Designing an antibody Fv against a Marinomonas Fis family transcriptional regulator

Our target was a Fis family transcriptional regulator from Marinomonas, or possibly one domain of it: MVESSREVTLPACSSLLCIFMKKSDKKIDNALRSALTNVCEAALGKVDGFVWLTHVVNYNAFPNSLKIICVFETDEALANAIGAKQDDFFYLLINRELSAVNIQLNKLRQQVGFDTEEACERSHGGKWNERLAKLQPSMKLH

We began with this antibody Fv: VH: EVKLQESGPSLVKPSQTLSLTCSVTGDSITSDRWSWIRQFPGNRLEYMGFVSYSGSTYYNPSLKSRISITRDTSKNQYYLDLNSVTTEDTAVYYCANRRLSYWGQGTTVTVSS VL: DIELTQSPATLSVTPGNSVSISCRASQSLLIFYGRESLFWYQQKSHESPRLLIKYARILVSGIPSRFSGSGSGTDFTLSINSVETEDLAVYFCQQRHENGLTFGGGTKLEIK

Computed backbone of the complex, before any changes:
């Protein structure tokens, strides 16, 4: 599988990896990606400094394994958003969109995190696959 | 307001080292990463490299054997050294932050005998 | 190493008309949820480049709304609606990937 610079989820996807996915996990994966696409598009229109999000998941421990990372351009942009309570906007939006596809997170606020391009560049040279790997130390293939 | 200003010689002889200084005002040099970019005759832009928060560097592979970017946090300045220049190194040299949201005015450097 | 190919190299337009400038990346810049690290710059004669569009589509504060960015993956477009005489400039796309950074070859916009 070709590794995406901003995608850690299985799959940043090769045809072979998609073929090996269980049918039930593929349905959940499709629903999850649809919901997170809606989250991203709504947040891009409303939250200044937000640029993209990603998720990390292990379907053998779903839904508790799901981590969603909302990425801002700069540390200052994130600090301003938190000061304006826009982290609450993300929590509500993510909960709404996941609920619409029958996904419930038991510890939503622990499963949603915020990060910045600046932080990744500072600590990992901008290599998101390396930075995000620390969120799931026991990842298989991804 | 962050401002960047390039300084250094406008004429350098072939085989010598081109040395430039970027002075940063309005922010601490340790709060961002700082780049050098050059623009050749004919408008082509080339990213040369940057110095990071920690003082570590990235260099464009095309320049890696010849380039050095350093900084002096007490003077709030960072520097470009480009070794063994040829006429092909004639360009306008810019300093900028890593995200290229702040640029200096540029300084023209001519490499000729 | 991601190459950016801009077209056209030169574009001539009458004020009030609209133009589009193309930037094509040698590899996809697509990310799954968000905006590609593709940026547009304007450079007027004897000036340094100025950022117009960040992350393919986001207009920088203070830039006139007649500028917009679009596209995804490998194909990106800078659009200028109702070109004004002060838009005479060279326009560059630029991408950022890990530590690396490359520019397109530039498009010179001429005003008739």
């Amino acid at each position: 599988m070709v590794e995406s610079s901003r995608e850690v989820t299985l799959p940043a996807c090769s045809s072979l990896l998609c073929i090996f996915m269980k049918k039930s996990d593929k349905k959940i994966d499709n629903a999850l990606r649809s919901a997170l696409t809606n989250v991203c598009e709504a947040a891009l229109g409303k939250v200044d400094g937000f640029v993209w999000l990603t998720h990390v998941v292990n379907y053998n421990a779903f839904p508790n394994s799901l981590k969603i990372i909302c990425v801002f351009e700069t540390d200052e942009a994130l600090a301003n958003a938190i000061g304006a309570k826009q982290d609450d906007f993300f929590y509500l939006l993510i909960n709404r969109e996941l609920s619409a596809v029958n996904i419930q997170l038991n510890k939503l606020r622990q499963q949603v995190g915020f990060d910045t391009e600046e932080a990744c560049e500072r600590s990992h040279g901008g290599k998101w696959n390396e930075r995000l790997a620390k969120l799931q130390p026991s990842m298989k293939l991804h | 307001e962050v401002k960047l200003q390039e300084s250094g010689p406008s004429l350098v002889k072939p085989s010598q080292t081109l040395s430039l200084t970027c002075s940063v005002t309005g922010d601490s040099i340790t709060s961002d990463r700082w780049s050098w970019i050059r623009q050749f005759p004919g408008n082509r832009l080339e990213y040369m490299g940057f110095v990071s928060y920690s003082g570590s560097t990235y260099y464009n592979p095309s320049l890696k054997s010849r380039i050095s970017i350093t900084r002096d946090t007490s003077k709030n300045q960072y520097y470009l050294d480009l070794n063994s220049v040829t006429t092909e190194d004639t360009a306008v040299y810019y300093c900028a932050n890593r995200r290229l949201s702040y640029w200096g005015q540029g300084t023209t450097v001519t490499v000729s005998s | 190493d991601i190459e950016l190919t801009q077209s056209p190299a030169t574009l001539s337009v009458t004020p009030g008309n609209s133009v589009s400038i193309s930037c094509r990346a040698s590899q996809s810049l697509l990310i799954f949820y968000g905006r590609e690290s593709l940026f547009w710059y304007q450079q007027k004669s004897h000036e340094s480049p100025r950022l117009l569009i960040k992350y393919a589509r986001i207009l920088v504060s203070g830039i006139p709304s007649r500028f917009s960015g679009s596209g995804s993956g490998t194909d990106f477009t800078l659009s200028i609606n109702s070109v004004e005489t002060e838009d005479l400039a060279v326009y560059f796309c630029q991408q950022r990937h890990e530590n690396g950074l490359t520019f397109g070859g530039g498009t010179k916009l001429e005003i008739k």

Antibody residues carry HC or LC, for heavy or light chain, and are numbered sequentially along each chain; unprefixed residues belong to the target. All the structures and binding effects you will meet were computed, and none was measured.

At the starting site, LC Y33 lay between a target helix, at R33, L36, T37 and C40, and a strand, at L53, T54 and H55. It hydrogen-bonded to H55 and, backbone to backbone, to L53. Elsewhere, charges paired up: HC R33, HC R99 and LC R96 with E121, and LC K54 with E73.

1. The first design combined HC R33M, HC Y53H and LC Y55K, and by the model's reckoning it was a weaker binder than our reference, the starting Fv. Previously, HC R33 had paired with E121, HC Y53 had touched R122, and LC Y55 had covered V51 and E73. No reliable pose emerged, so lost charge pairing and aromatic packing were only plausible causes.

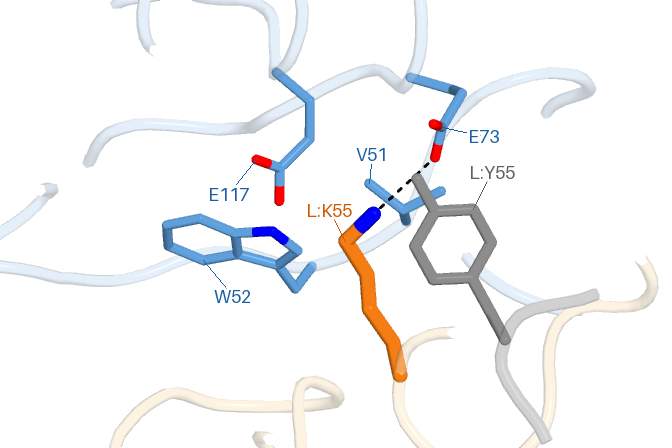
LC Y55K is shown near V51, W52, E73 and E117, with the old side chain gray, the new one orange and target residues blue. Each close-up shows one of several predicted models, with close polar atoms joined by dashes; a bond that most other predictions lack is treated as absent in the text.

2. Under LC F32A, LC R35W and LC E98W, interaction with the target was predicted to be disfavoured. The original side chains had rested against E7, L44 and K127, respectively. The model could not place this variant with confidence, leaving the cause open.

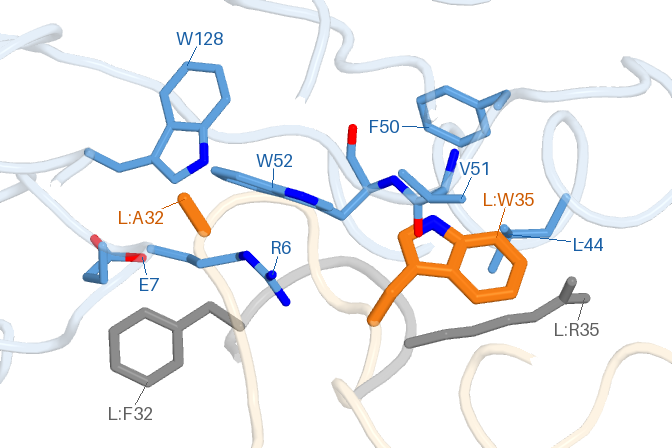
LC F32A and LC R35W are laid onto the earlier pose, near E7, L44 and V51.

3. For HC D32G, HC R98G and LC F32Y, the predicted affinity improved. Neither HC position held a steady contact before or after. The pose shifted: where LC F32 had touched E7, the tyrosine lay against W52, T54 and L132, while LC R35 gained W52 and a salt bridge to E117. Better aromatic packing may have helped, but so may the flexible glycines. All three mutations entered the reference.

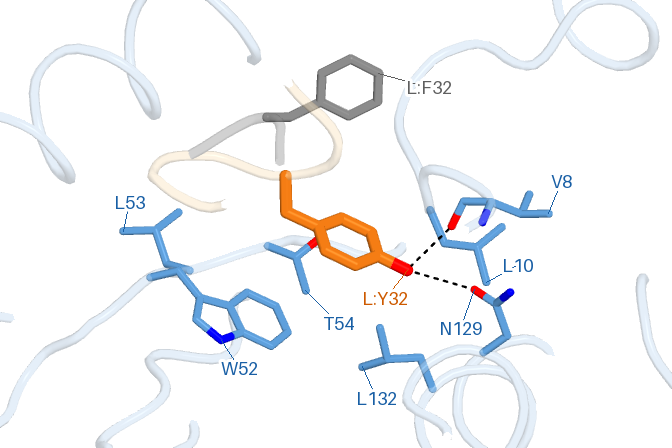
LC F32Y is shown with W52, T54, N129 and L132.

4. Once LC R35K and LC N99D were made, the binder was expected to grip far more tightly than the reference. The lysine kept the contacts with W52 and E117, and the aspartate formed a salt bridge to K127, where asparagine had had no steady partner. As the pose shifted, HC G32 gained a backbone hydrogen bond with R122. These new polar links plausibly contributed, and both mutations were carried forward.

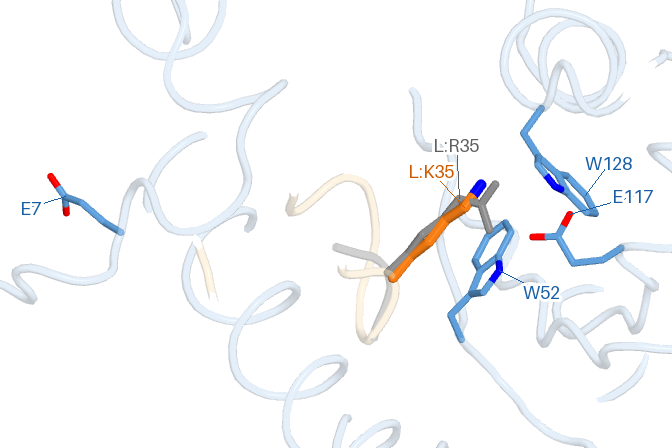
LC R35K is shown with W52, E117 and W128.

5. With LC Y32F and LC K35R, the model reckoned this design a far weaker binder than the new reference. LC Y32 had packed against W52, T54 and L132 and hydrogen-bonded to N129; phenylalanine merely grazed target R33, T37 and L53. In the shifted pose, LC R35 faced L44 and V51 instead of W52 and E117. Either reversal could have driven the rearrangement.

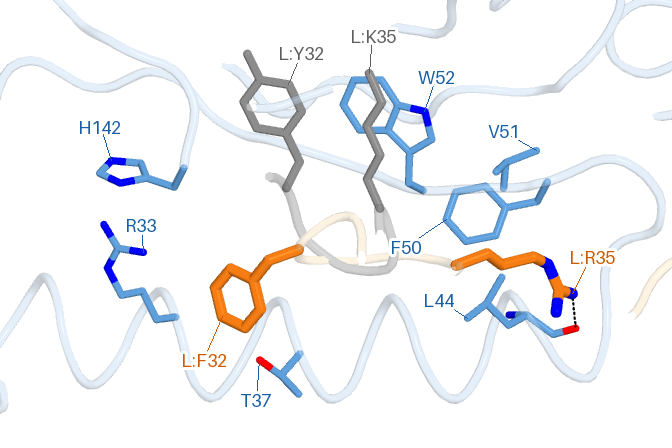
LC Y32F and LC K35R are shown with T37, L44, V51 and W52.

6. Under LC K35R alone, the computed interaction was strongly disfavoured. The pose moved, and the arginine touched L44 in place of W52 and E117. Here we could isolate the lysine's value. Both side chains are positive, so perhaps its compact tip suited this spot better than arginine's broad one.

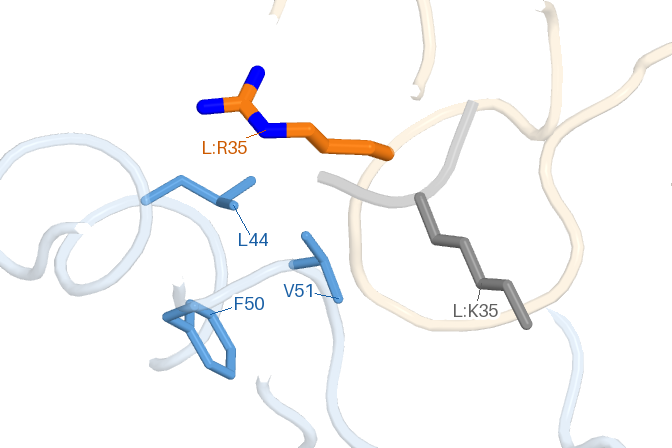
LC K35R is shown near L44, F50 and V51, with the old binder laid onto the new pose.

7. For HC G32R and HC R99Y, the modelled affinity declined sharply. HC G32's backbone bond to R122 gave way to an arginine that only brushed E118. HC Y99 hydrogen-bonded to E121 but lacked the old salt bridge to E73. New hydrogen bonds from HC Y53 apparently could not compensate.

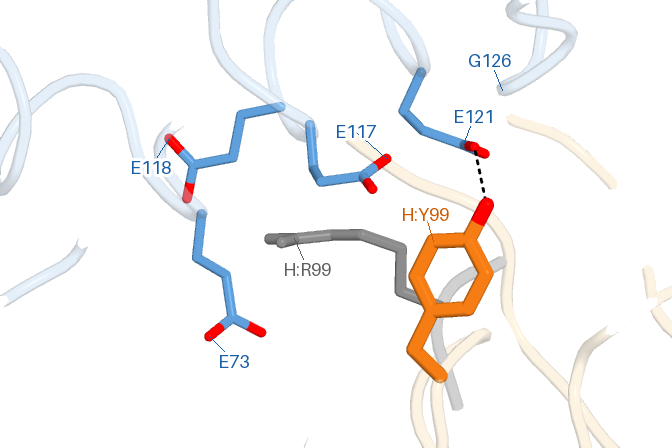
HC R99Y is shown with E73, E118 and E121.

8. Once LC L30P and LC Y32F were made, the predicted grip was far looser than the reference's. LC L30 had leaned on L10 and P11, and LC Y32 had bonded to N129. Proline restricts the backbone and phenylalanine lacks the hydroxyl, but without a dependable pose we could not say which mattered.

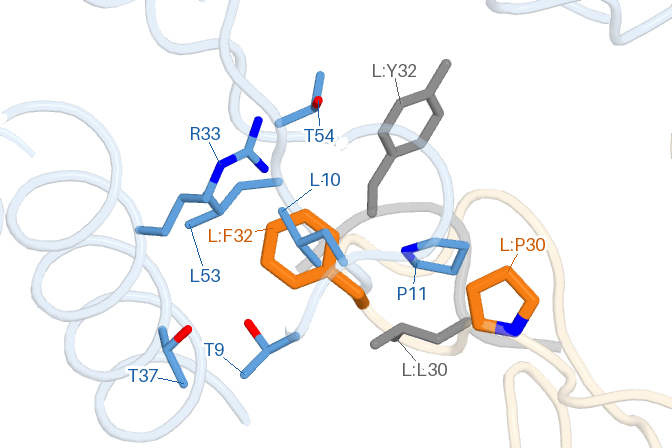
LC Y32F and LC L30P are laid onto the earlier pose, near L10, P11 and T54.

9. The design with LC L30Y and LC Y33P was, by the model's reckoning, a much weaker binder than the reference. Its pose was uncertain. Proline has neither the aromatic ring that LC Y33 had laid between helix and strand nor a backbone amide hydrogen, a likely cost, though enlarging LC L30 beside L10 and P11 may also have hurt.

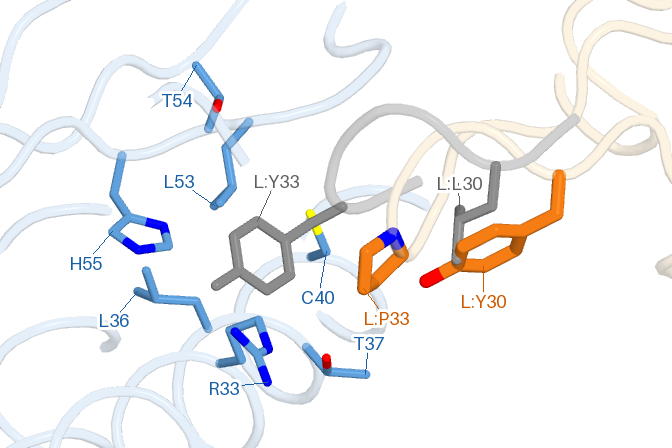
LC Y33P and LC L30Y are shown with L36, C40, L53 and H55.

10. Under LC R57K, the predicted interaction was essentially unaffected. Neither residue steadily touched the target, and the charge was conserved. LC Y32 picked up W128 without evident benefit, and the reference stayed as it was.

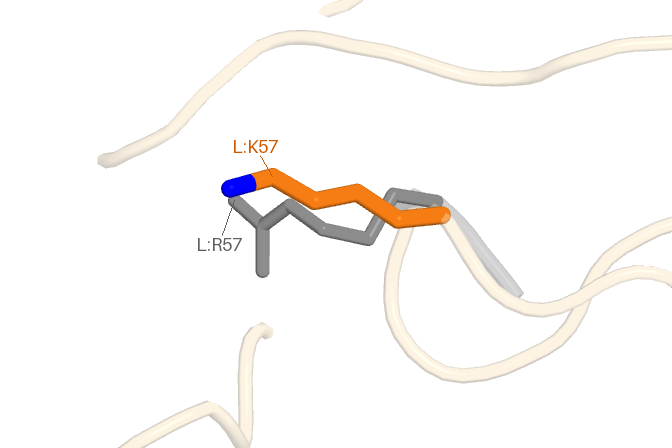
LC R57K is shown with no target residue close enough to draw.

11. For LC Y33S and LC I58L, the computed affinity fell steeply. No trustworthy pose was found. Serine was probably too small to fill the tyrosine's place beside L36 and C40, while leucine may have altered the fit LC I58 had had against L44 and V51.

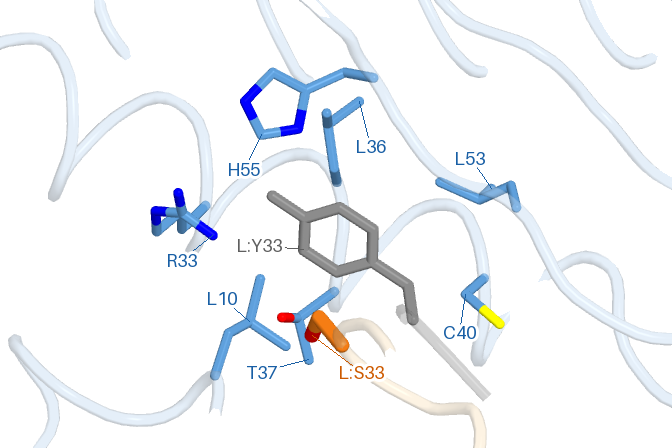
LC Y33S is laid onto the earlier pose, near L36, C40, L53 and H55.

12. Once HC R33N and LC I58M were made, the binder was expected to hold on far more loosely than the reference. The asparagine kept hydrogen bonds to E121 and G125 but lost the E121 salt bridge, and the methionine kept V51 but lost L44. The pose also shifted, breaking HC G32's bond to R122. Any of these losses could have contributed.

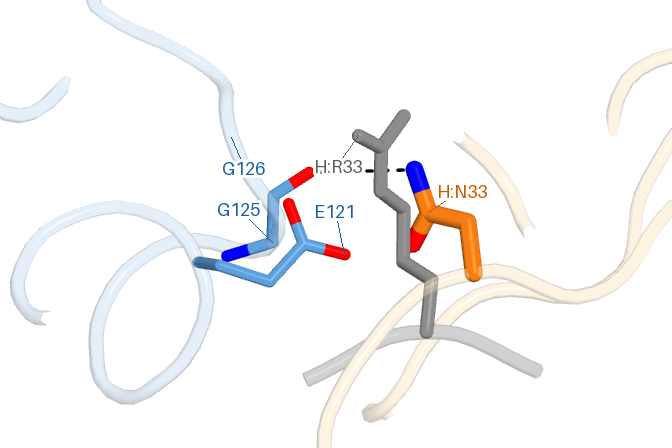
HC R33N is shown with E121, G125 and G126.

13. With LC Y33W and LC Y55F, the model judged the design a far weaker binder than the reference. Tryptophan retained only T37 and C40, losing the hydrogen bonds to L53 and H55, perhaps because it was too bulky. LC F55 still touched V51 and E117, but left W52 and had no hydroxyl to offer E117.

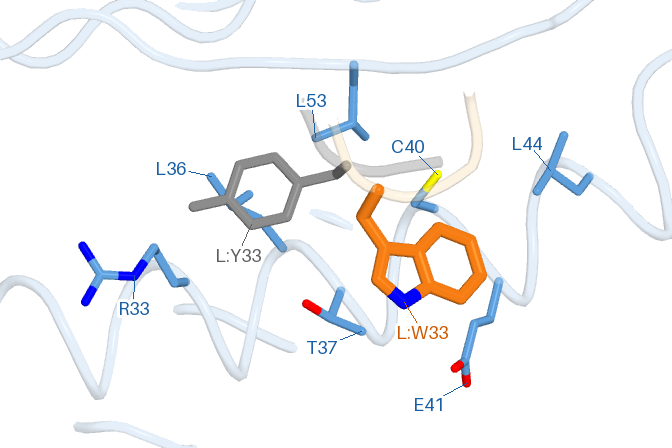
LC Y33W is shown with L36, T37, C40 and L53.

14. Under LC L30F, LC I31K and LC K35R, binding was predicted to be heavily disfavoured. LC F30 met E7 instead of L10 and P11, and LC K31 lost a faint touch on P11. Notice that LC R35 kept W52 and E117 this time. Across the interface, however, HC R33 lost its E121 salt bridge and sat near the like-charged K127, which may have been costly.

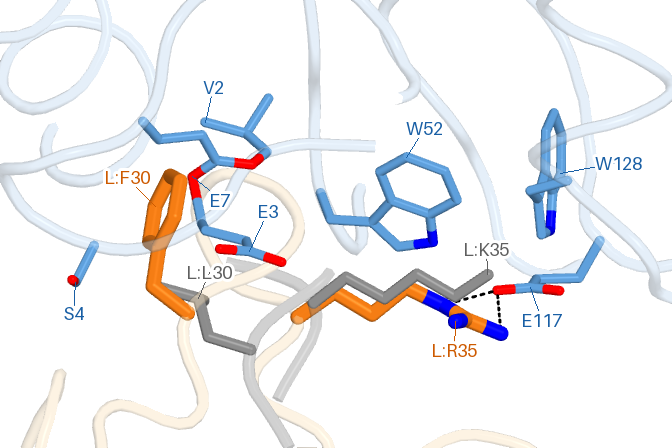
LC L30F and LC K35R are shown with E7, W52 and E117.

15. For LC Y32F and LC Y33N, the predicted affinity dropped a long way. The model settled on no clear pose. The mutations removed a hydroxyl near N129 and the ring between helix and strand, so both neighbouring footholds may have suffered.

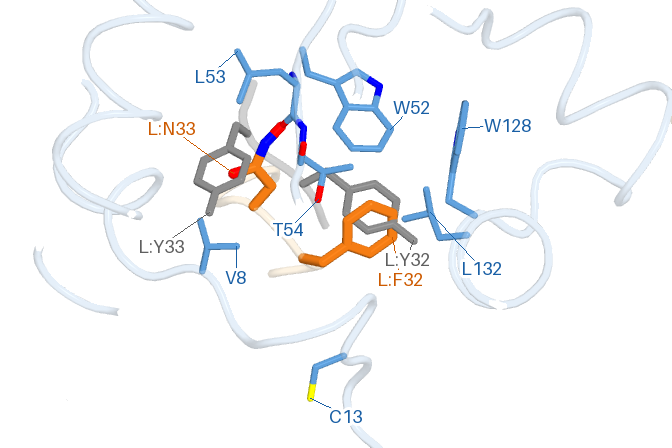
LC Y33N and LC Y32F are shown with W52, L53, T54 and L132.

16. Once LC Y33E and LC I58T were made, the modelled grip was much looser than the reference's. Again the placement was unreliable. We could only infer that a charge beside L36 and C40, or a smaller, polar residue against L44 and V51, suited those greasy surfaces poorly.

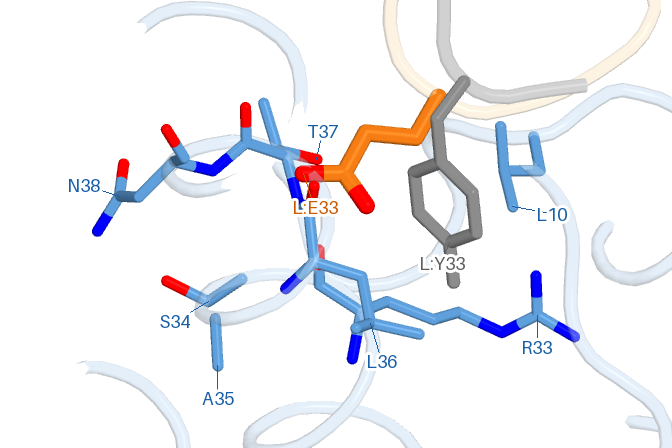
LC Y33E is laid onto the earlier pose, near target R33, L36 and T37.

17. The LC E36Q design was, by the model's reckoning, a stronger binder than the reference, and replaced it. Neither residue made steady contact. LC Y55 traded W52 for E73, and LC Y32 gained W128, as it had without benefit in design 10. The contacts thus offered no clear explanation, though removing a negative charge may have eased repulsion from the acidic site.

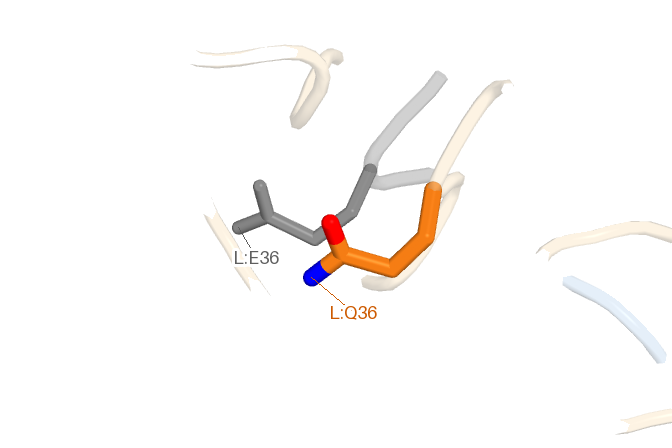
LC E36Q is shown with no target residue near enough to draw.

That design was the best overall, predicted to bind far better than the start, and its interface was modelled with confidence. It carried HC D32G, HC R98G, LC F32Y, LC R35K, LC E36Q and LC N99D: VH: EVKLQESGPSLVKPSQTLSLTCSVTGDSITSGRWSWIRQFPGNRLEYMGFVSYSGSTYYNPSLKSRISITRDTSKNQYYLDLNSVTTEDTAVYYCANGRLSYWGQGTTVTVSS VL: DIELTQSPATLSVTPGNSVSISCRASQSLLIYYGKQSLFWYQQKSHESPRLLIKYARILVSGIPSRFSGSGSGTDFTLSINSVETEDLAVYFCQQRHEDGLTFGGGTKLEIK

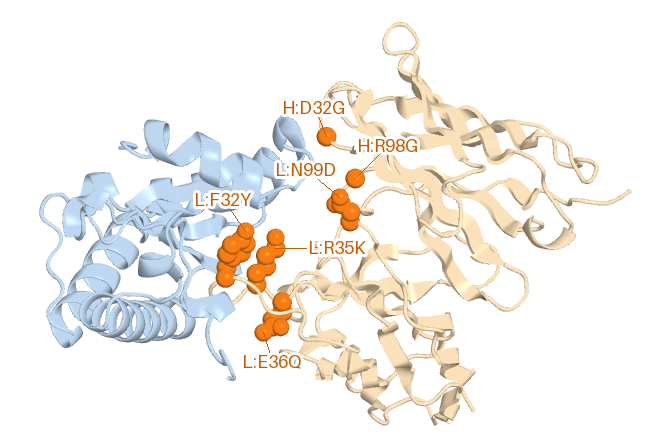
The whole final complex is shown with the target pale blue, the binder pale orange and side chains that differ from the start as orange spheres.

So what did this target want? The predictions favoured tyrosines at LC 33, between helix and strand; at LC 32, against W52, T54, W128 and L132; and at LC 55, covering V51 and bonding to E117, with the hydrophobic LC I58 also on V51. Around these they favoured complementary charges: LC K35 for E117, HC R33 for E121, HC R99 and LC K54 for E73, and LC D99 for K127. HC G32 and HC Y53 added hydrogen bonds to the backbone at R122 and S123.

The clearest preferences, each isolated by a single mutation, were lysine over arginine at LC 35 and glutamine over glutamate at LC 36. The rest came from combined mutations and deserved more caution. Within that limit, the predictions argued against replacing LC Y33, stripping the hydroxyls from LC Y32 or LC Y55, putting proline in the first LC binding loop, or giving up the arginines that faced E73 and E121.